Side-chain swaps in an antibody against a KTSC domain

The target is a bacterial KTSC domain-containing protein: MDYFSGNRLDSAVGDDGMPILRSSAIHRAEYNSGSRTLSIWFVESGGPYDYYGVPDAVYHGLINARSAGTYFNDNIRDRYRSNR

The starting antibody Fv, numbered sequentially along each chain: VH: QVQLLESGGKLVKPGGSLRLSCAASGFTFSRYDMIWIRQAPGKGLEWISYIDAPGGATIYADSLMGRFTISRDNAKNSLYLQMNSLRTEDTAVYYCARNSKDVDDPDTDIDGYQHWGQGTLVTVSS VL: DIVMTQSPLSLPVTPGEPASISCRSSQSLQVPKGIIFLEWYLQKPGQSPQLLIYLGSKRASGVPDRFSGSGSGTDFTLKISRVEAEDAGVYYCMQDLQSPRTFGGGTKVEIK

Folding the sequences together gives this model.
């Protein structure tokens, strides 16, 4: 559990340093800011599914969303090209 | 052979509503994402709306300001565009287009919009 | 939204001569592994648009090999090696990386 004393907007992170996602549909998300590539592992279908051209703000929206699965469907799915 | 045929374009007054249809034949309609694209007279192409093959996901250009609704009926091989609160700037030829990828054939190495209808003209004028 | 800018706006060409059309995007359309999400369309007078090039450089079915697409990053080019009369019309580039998809403003190719 991370508490912010500064300007961070992130929610808590897990023991492996990865964000704790609020979703039964998405297991894991990774983001490479240099290539703007968002990688998502889904609970049922696995992964990674790479999404291209994803802005930093969209990634941070996903990891801070009340429901990461709903956020994905509304803001990422079919909006950015993927490798699958 | 693949065919797309738009219909429903006509003269309407500002503030009015209109529903466009796109009839599909010659392919398995439920396997393809569909797109509406419009072209104002003498102007360029504008991508305006998208619906995925099952009809569960939709996307709209921000320029529509929530006034249009894309839908499809896979049992009737038909794509629709419900247009509300029409404005003079909505005057255009409206095309339906099919995404080239078959959603059930992952080995297809094609992309873009290979198939377009001939368009239907919507005129919004007092 | 990704802004697509085409030049020139109008391109008169003598039959048999080459033609070149430029398209620039406000963001890179090239992603890891070199994939380019850019398409070219031709709209002949009185017709619907037709796909010429997809993925930056691949010719659509039935498109003659005198048409070629190239480019990388944010700068893309469509070339016609020897223009024929049936090539007249307006050429549009489109980015196919993210929604909303966006077209360039068009380049009108006229046969002199």

Every structure and outcome here reflects how a computer model sees the interface, and none comes from the lab.

1. Light-chain Val31, in CDR-L1, rests against the target's Tyr52. What does the swap V31L do? Result: The mutant is a far poorer predicted binder, and the starting design remains the parent. The model finds no reliable placement for it. Leucine is just as nonpolar but longer and branched farther out, so the fit here probably depends on valine's compact shape.

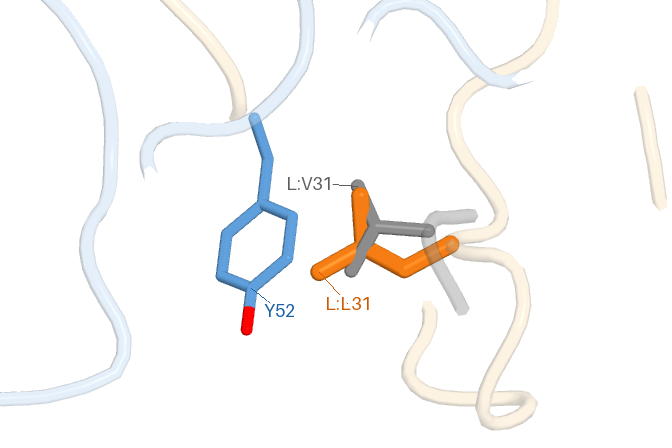
Light-chain V31L beside the target's Tyr52, with the old side chain in gray, the new one in orange and target residues in blue. These views use one predicted model apiece and draw its polar contacts as dashes; some don't hold up in repeat predictions, and the text doesn't count them.

2. Light-chain Ser99, in CDR-L3, touches the target's Arg79, and their backbones share a hydrogen bond. How does S99Y fare? Result: Predicted binding is much weaker, with no dependable arrangement of the complex. A backbone bond requires close approach, which a bulky ring may prevent.

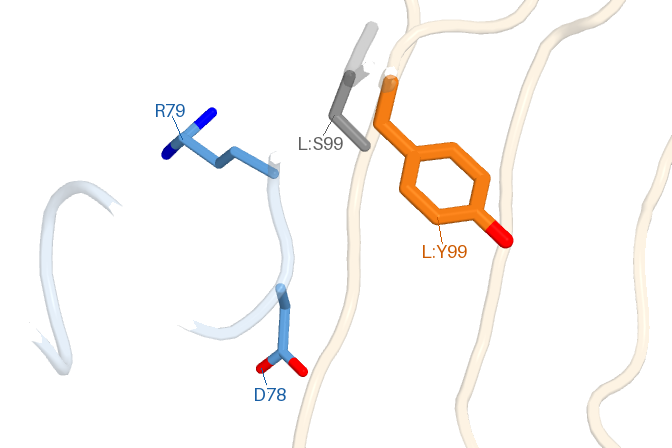
Light-chain S99Y with the target's Asp78 and Arg79.

3. Light-chain Phe37, in CDR-L1, lies against the target's Tyr52 and Arg81. What follows from adding a hydroxyl with F37Y? Result: The mutant underperforms in silico. The new ring keeps its contact with Arg81 but loses Tyr52, perhaps shifting to accommodate the polar group.

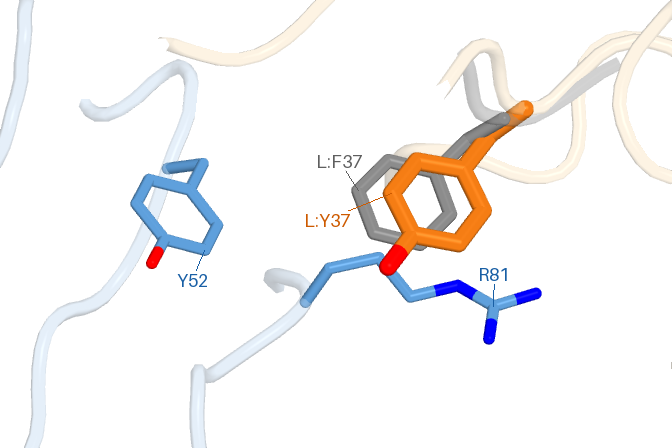
Light-chain F37Y with the target's Tyr52 and Arg81.

4. Heavy-chain Ile59, in CDR-H2, sits against the target's Asp78 and Arg79. What happens with I59S? Result: This mutant is predicted to bind far more weakly, and its position on the target is uncertain. Even charged residues have carbon-rich stretches, and isoleucine likely covers these in a way that small, polar serine cannot.

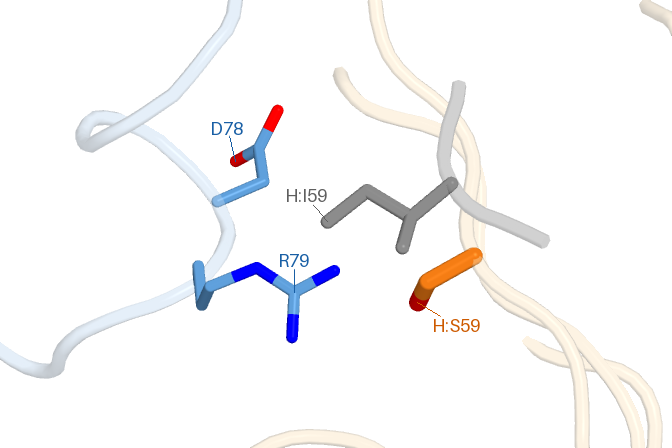
Heavy-chain I59S with the target's Asp78 and Arg79.

5. Return to light-chain Phe37 and its target partners, Tyr52 and Arg81. How does a different ring, F37H, compare? Result: It badly underperforms the parent in silico, yielding no trustworthy complex. Histidine is smaller and more polar than phenylalanine. Together with the tyrosine mutant, this suggests that the site prefers a wholly nonpolar ring.

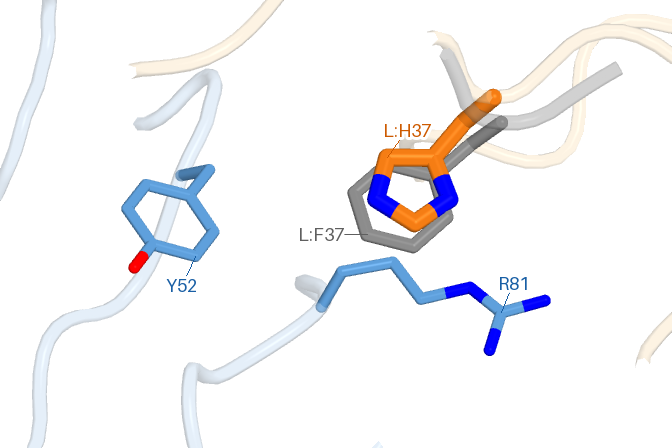
Light-chain F37H with the target's Tyr52 and Arg81.

6. In CDR-L3, light-chain Gln98 touches the target's Tyr80, while Ser99 meets the target's Arg79 backbone to backbone. What do Q98R and S99T do together? Result: The double mutant is a better predicted binder and becomes the parent. Arg98 keeps the Tyr80 contact and adds a hydrogen bond to the backbone of the target's Gly53, despite nearing the target's positive Arg36. Thr99, only a methyl group larger than serine, preserves the Arg79 contacts. Elsewhere, heavy-chain Tyr50 gains a hydrogen bond to the target's Asp78, and heavy-chain Asp52 a salt bridge to the target's Arg77. This mutant alone cannot divide the credit between the swaps.

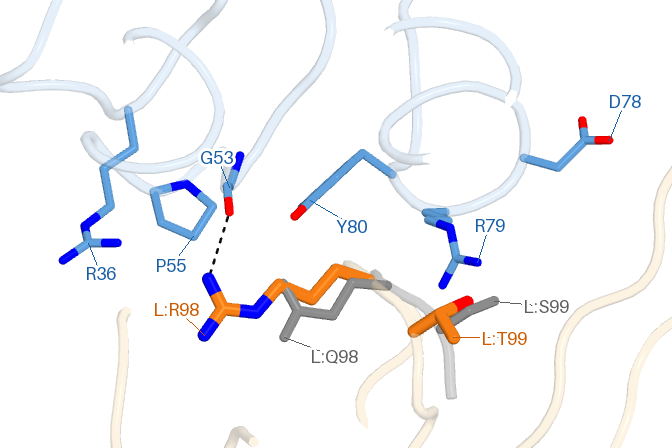
Light-chain Q98R and S99T with target residues including Arg36, Gly53, Arg79 and Tyr80.

7. Heavy-chain Tyr50, in CDR-H2, now both leans on the target's Asp78 and hydrogen-bonds to it. What is the effect of Y50P? Result: Predicted binding weakens sharply, and the model cannot settle on a complex. Proline has neither the reach nor the hydroxyl of tyrosine, and it may also distort the backbone.

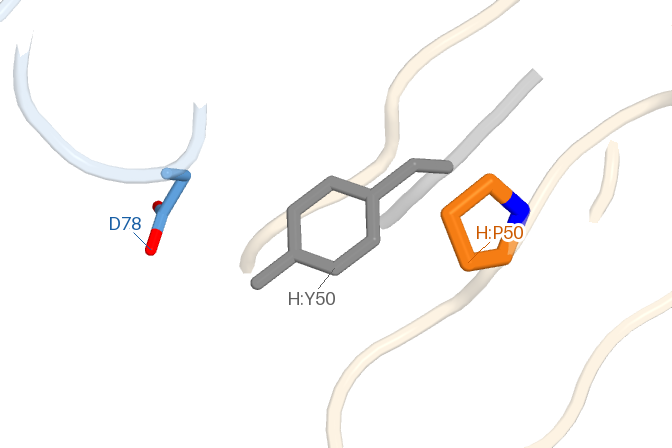
Heavy-chain Y50P with the target's Asp78.

8. What about Y50R, which replaces the same heavy-chain tyrosine, and its contacts with the target's Asp78, with a positive side chain? Result: This is a much poorer predicted binder, again without a reliable placement. Arginine could in principle pair with aspartate, but both swaps here suggest that the rigid ring and well-placed hydroxyl matter more than an opposite charge.

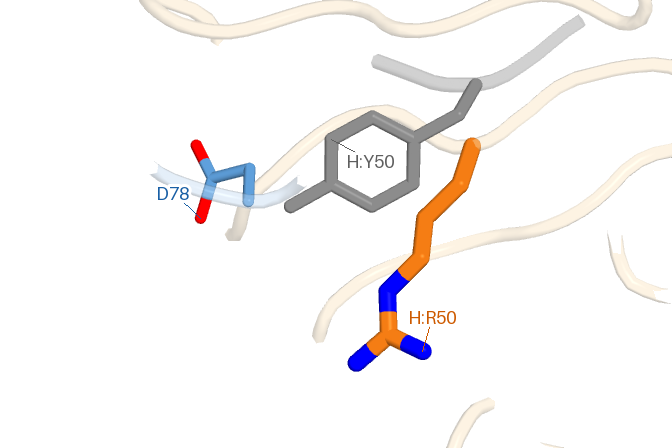
Heavy-chain Y50R with the target's Asp78.

9. Heavy-chain Ala57, in CDR-H2, only grazes the target's Asp78. Where does A57K lead? Result: The mutant is predicted to bind more tightly and takes over as the parent. Lysine stretches along the target's Arg77 and Asp78 and hydrogen-bonds to the backbones of its Asn73 and Asp74. Its long chain and amino tip probably reach surface that alanine left unused, outweighing the like charge of the target's nearby Arg79.

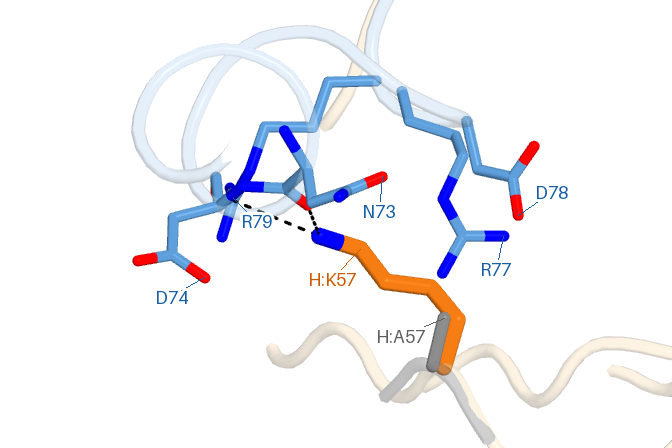
Heavy-chain A57K with the target's Asn73, Asp74, Arg77, Asp78 and Arg79.

10. Light-chain Arg98 touches the target's Tyr80 and bonds to the backbone of its Gly53, close to its Arg36. What if R98Q restores glutamine while light-chain Thr99 stays? Result: The reversion underperforms in silico, so arginine is retained. Glutamine still meets Tyr80, but the Gly53 bond is gone, and light-chain Leu97 loses its own contact with Gly53. This isolates a contribution from arginine, likely its reach to that backbone.

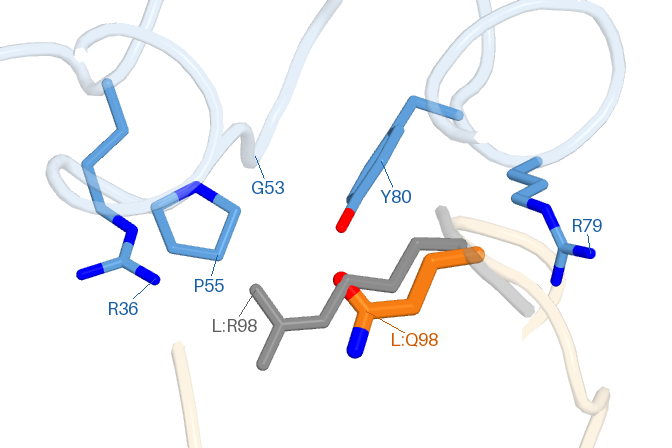
Light-chain R98Q with target residues including Arg36, Gly53 and Tyr80.

11. Heavy-chain Asp111, in CDR-H3, forms a salt bridge with the target's Arg81. Light-chain Leu97, in CDR-L3, shares a backbone hydrogen bond with that arginine and nestles against the target's Tyr52 and Gly53. What comes of combining heavy-chain D111I with light-chain L97F? Result: The pair is predicted to bind much more weakly, and no credible complex emerges. Isoleucine cannot form the salt bridge and phenylalanine may crowd its neighbours, but this mutant cannot separate the two effects.

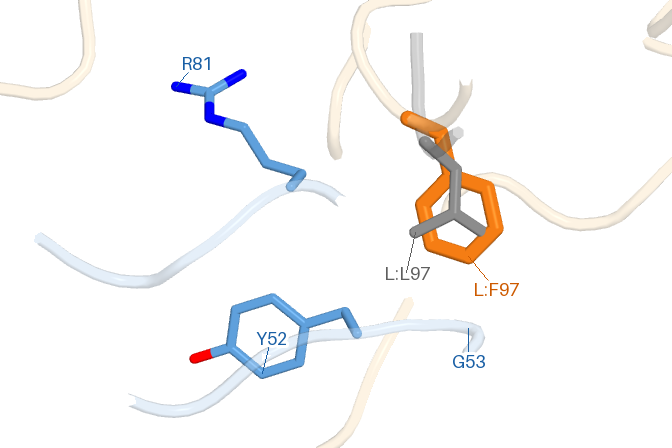
Light-chain L97F, one of the two swaps, with the target's Tyr52, Gly53 and Arg81.

12. What does light-chain L97F do alone, starting from the same leucine contacts with the target's Tyr52, Gly53 and Arg81? Result: By itself it makes a far poorer predicted binder. The ring still touches Tyr52 and Gly53, but the backbone bond to Arg81 disappears. Light-chain Arg98 also loses its Gly53 bond, while light-chain Pro32 and Thr99 lose side contacts with the target's Ser35 and Arg79, respectively. The larger side chain seems to push the loop out of position. This swap could account for the previous outcome, leaving the cost of heavy-chain D111I unknown.

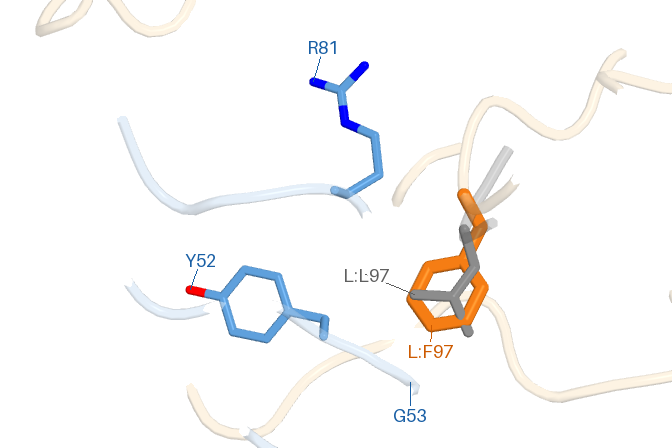
Light-chain L97F with the target's Tyr52, Gly53 and Arg81.

13. Consider light-chain Arg98 again, lying against the target's Tyr80 and bonded to its Gly53. How does R98Y perform? Result: In silico it underperforms by a wide margin, and the model cannot place it with confidence. A stiff ring probably cannot follow arginine's path to Gly53, and may fit less easily beside Tyr80 than either flexible side chain tried here.

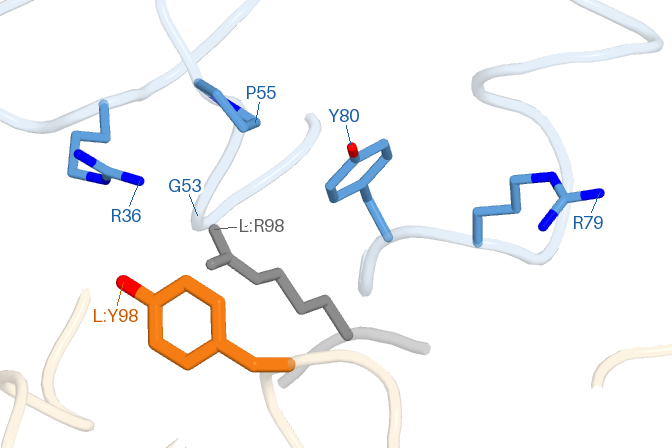
Light-chain R98Y with target residues including Arg36, Gly53 and Tyr80.

14. Light-chain Gln27, in CDR-L1, makes only glancing contact with the target's Arg36. What does Q27W bring? Result: The mutant outperforms the parent in silico and replaces it. Tryptophan lies against the target's Arg36, Gly53 and Pro55. Broad aromatic faces suit both arginine and proline, and this edge of the interface apparently has room for one.

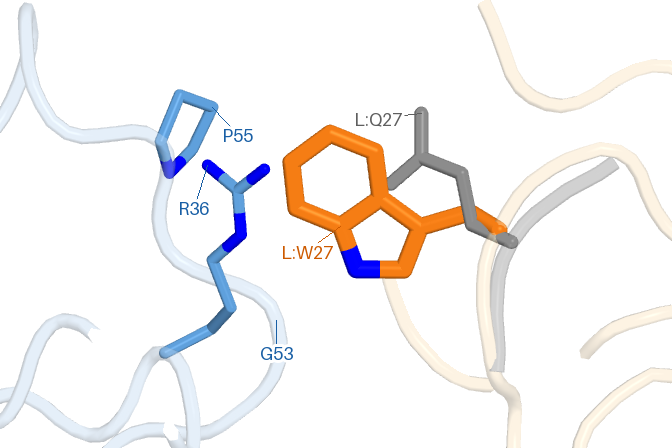
Light-chain Q27W with the target's Arg36, Gly53 and Pro55.

15. In the current parent, heavy-chain Asp52, in CDR-H2, sits near the like charge of the target's Asp78, and heavy-chain Ile59 covers the target's Asp78 and Arg79. What happens with D52E and I59G together? Result: Predicted binding is far weaker, and the parent stands. Glu52 forms a salt bridge with the target's Arg77 but remains near Asp78, while Gly59 makes no lasting contact. Heavy-chain Tyr50 shifts its hydrogen bond to the backbone of Asp78. Losing isoleucine is a plausible cause, given the I59S mutant, though neither swap is tested alone.

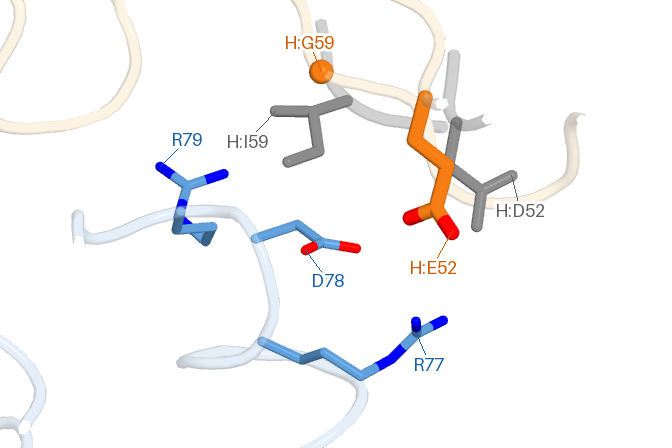
Heavy-chain D52E and I59G with the target's Arg77, Asp78 and Arg79.

The best design overall is mutant 14, which carries heavy-chain A57K and light-chain Q27W, Q98R and S99T. It is a far better predicted binder than the start, and its interface is modelled with confidence.

Its sequence is: VH: QVQLLESGGKLVKPGGSLRLSCAASGFTFSRYDMIWIRQAPGKGLEWISYIDAPGGKTIYADSLMGRFTISRDNAKNSLYLQMNSLRTEDTAVYYCARNSKDVDDPDTDIDGYQHWGQGTLVTVSS VL: DIVMTQSPLSLPVTPGEPASISCRSSWSLQVPKGIIFLEWYLQKPGQSPQLLIYLGSKRASGVPDRFSGSGSGTDFTLKISRVEAEDAGVYYCMQDLRTPRTFGGGTKVEIK

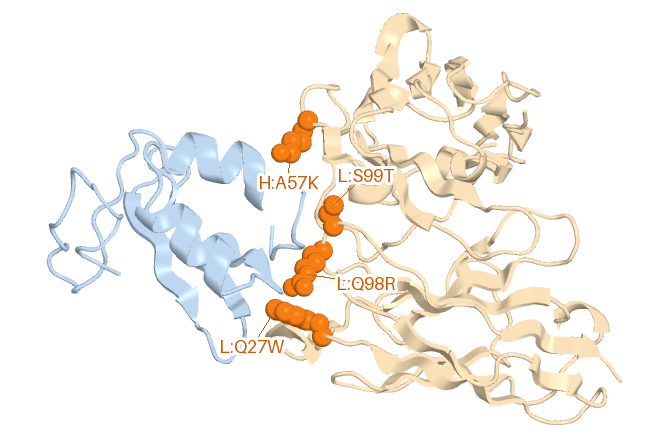
The whole final complex, with the target in pale blue, the antibody in pale orange and the side chains that differ from the start as orange spheres.

What does this target want from a binder? The predictions favor a close fit along its Arg79 to Arg81 backbone and around its Tyr52. On the light chain, that means leucine at 97, a small residue such as threonine at 99, compact valine at 31 and nonpolar phenylalanine at 37. Around the target's Asp78, they favor heavy-chain tyrosine at 50 and the hydrocarbon bulk of isoleucine at 59. Heavy-chain Asp111 and light-chain Asp96 form modelled salt bridges with the target's Arg81, though neither is tested alone.

Where contact is sparse, the predictions favor reach and breadth: heavy-chain Lys57 and light-chain Arg98 to hydrogen-bond with the target's backbone, and light-chain Trp27 to cover the patch by its Pro55. They disfavor aromatic rings at light-chain 97 to 99, a longer side chain at light-chain 31, polar rings at light-chain 37, shrinking heavy-chain 59, and giving up the heavy-chain Tyr50 ring, even for a complementary charge.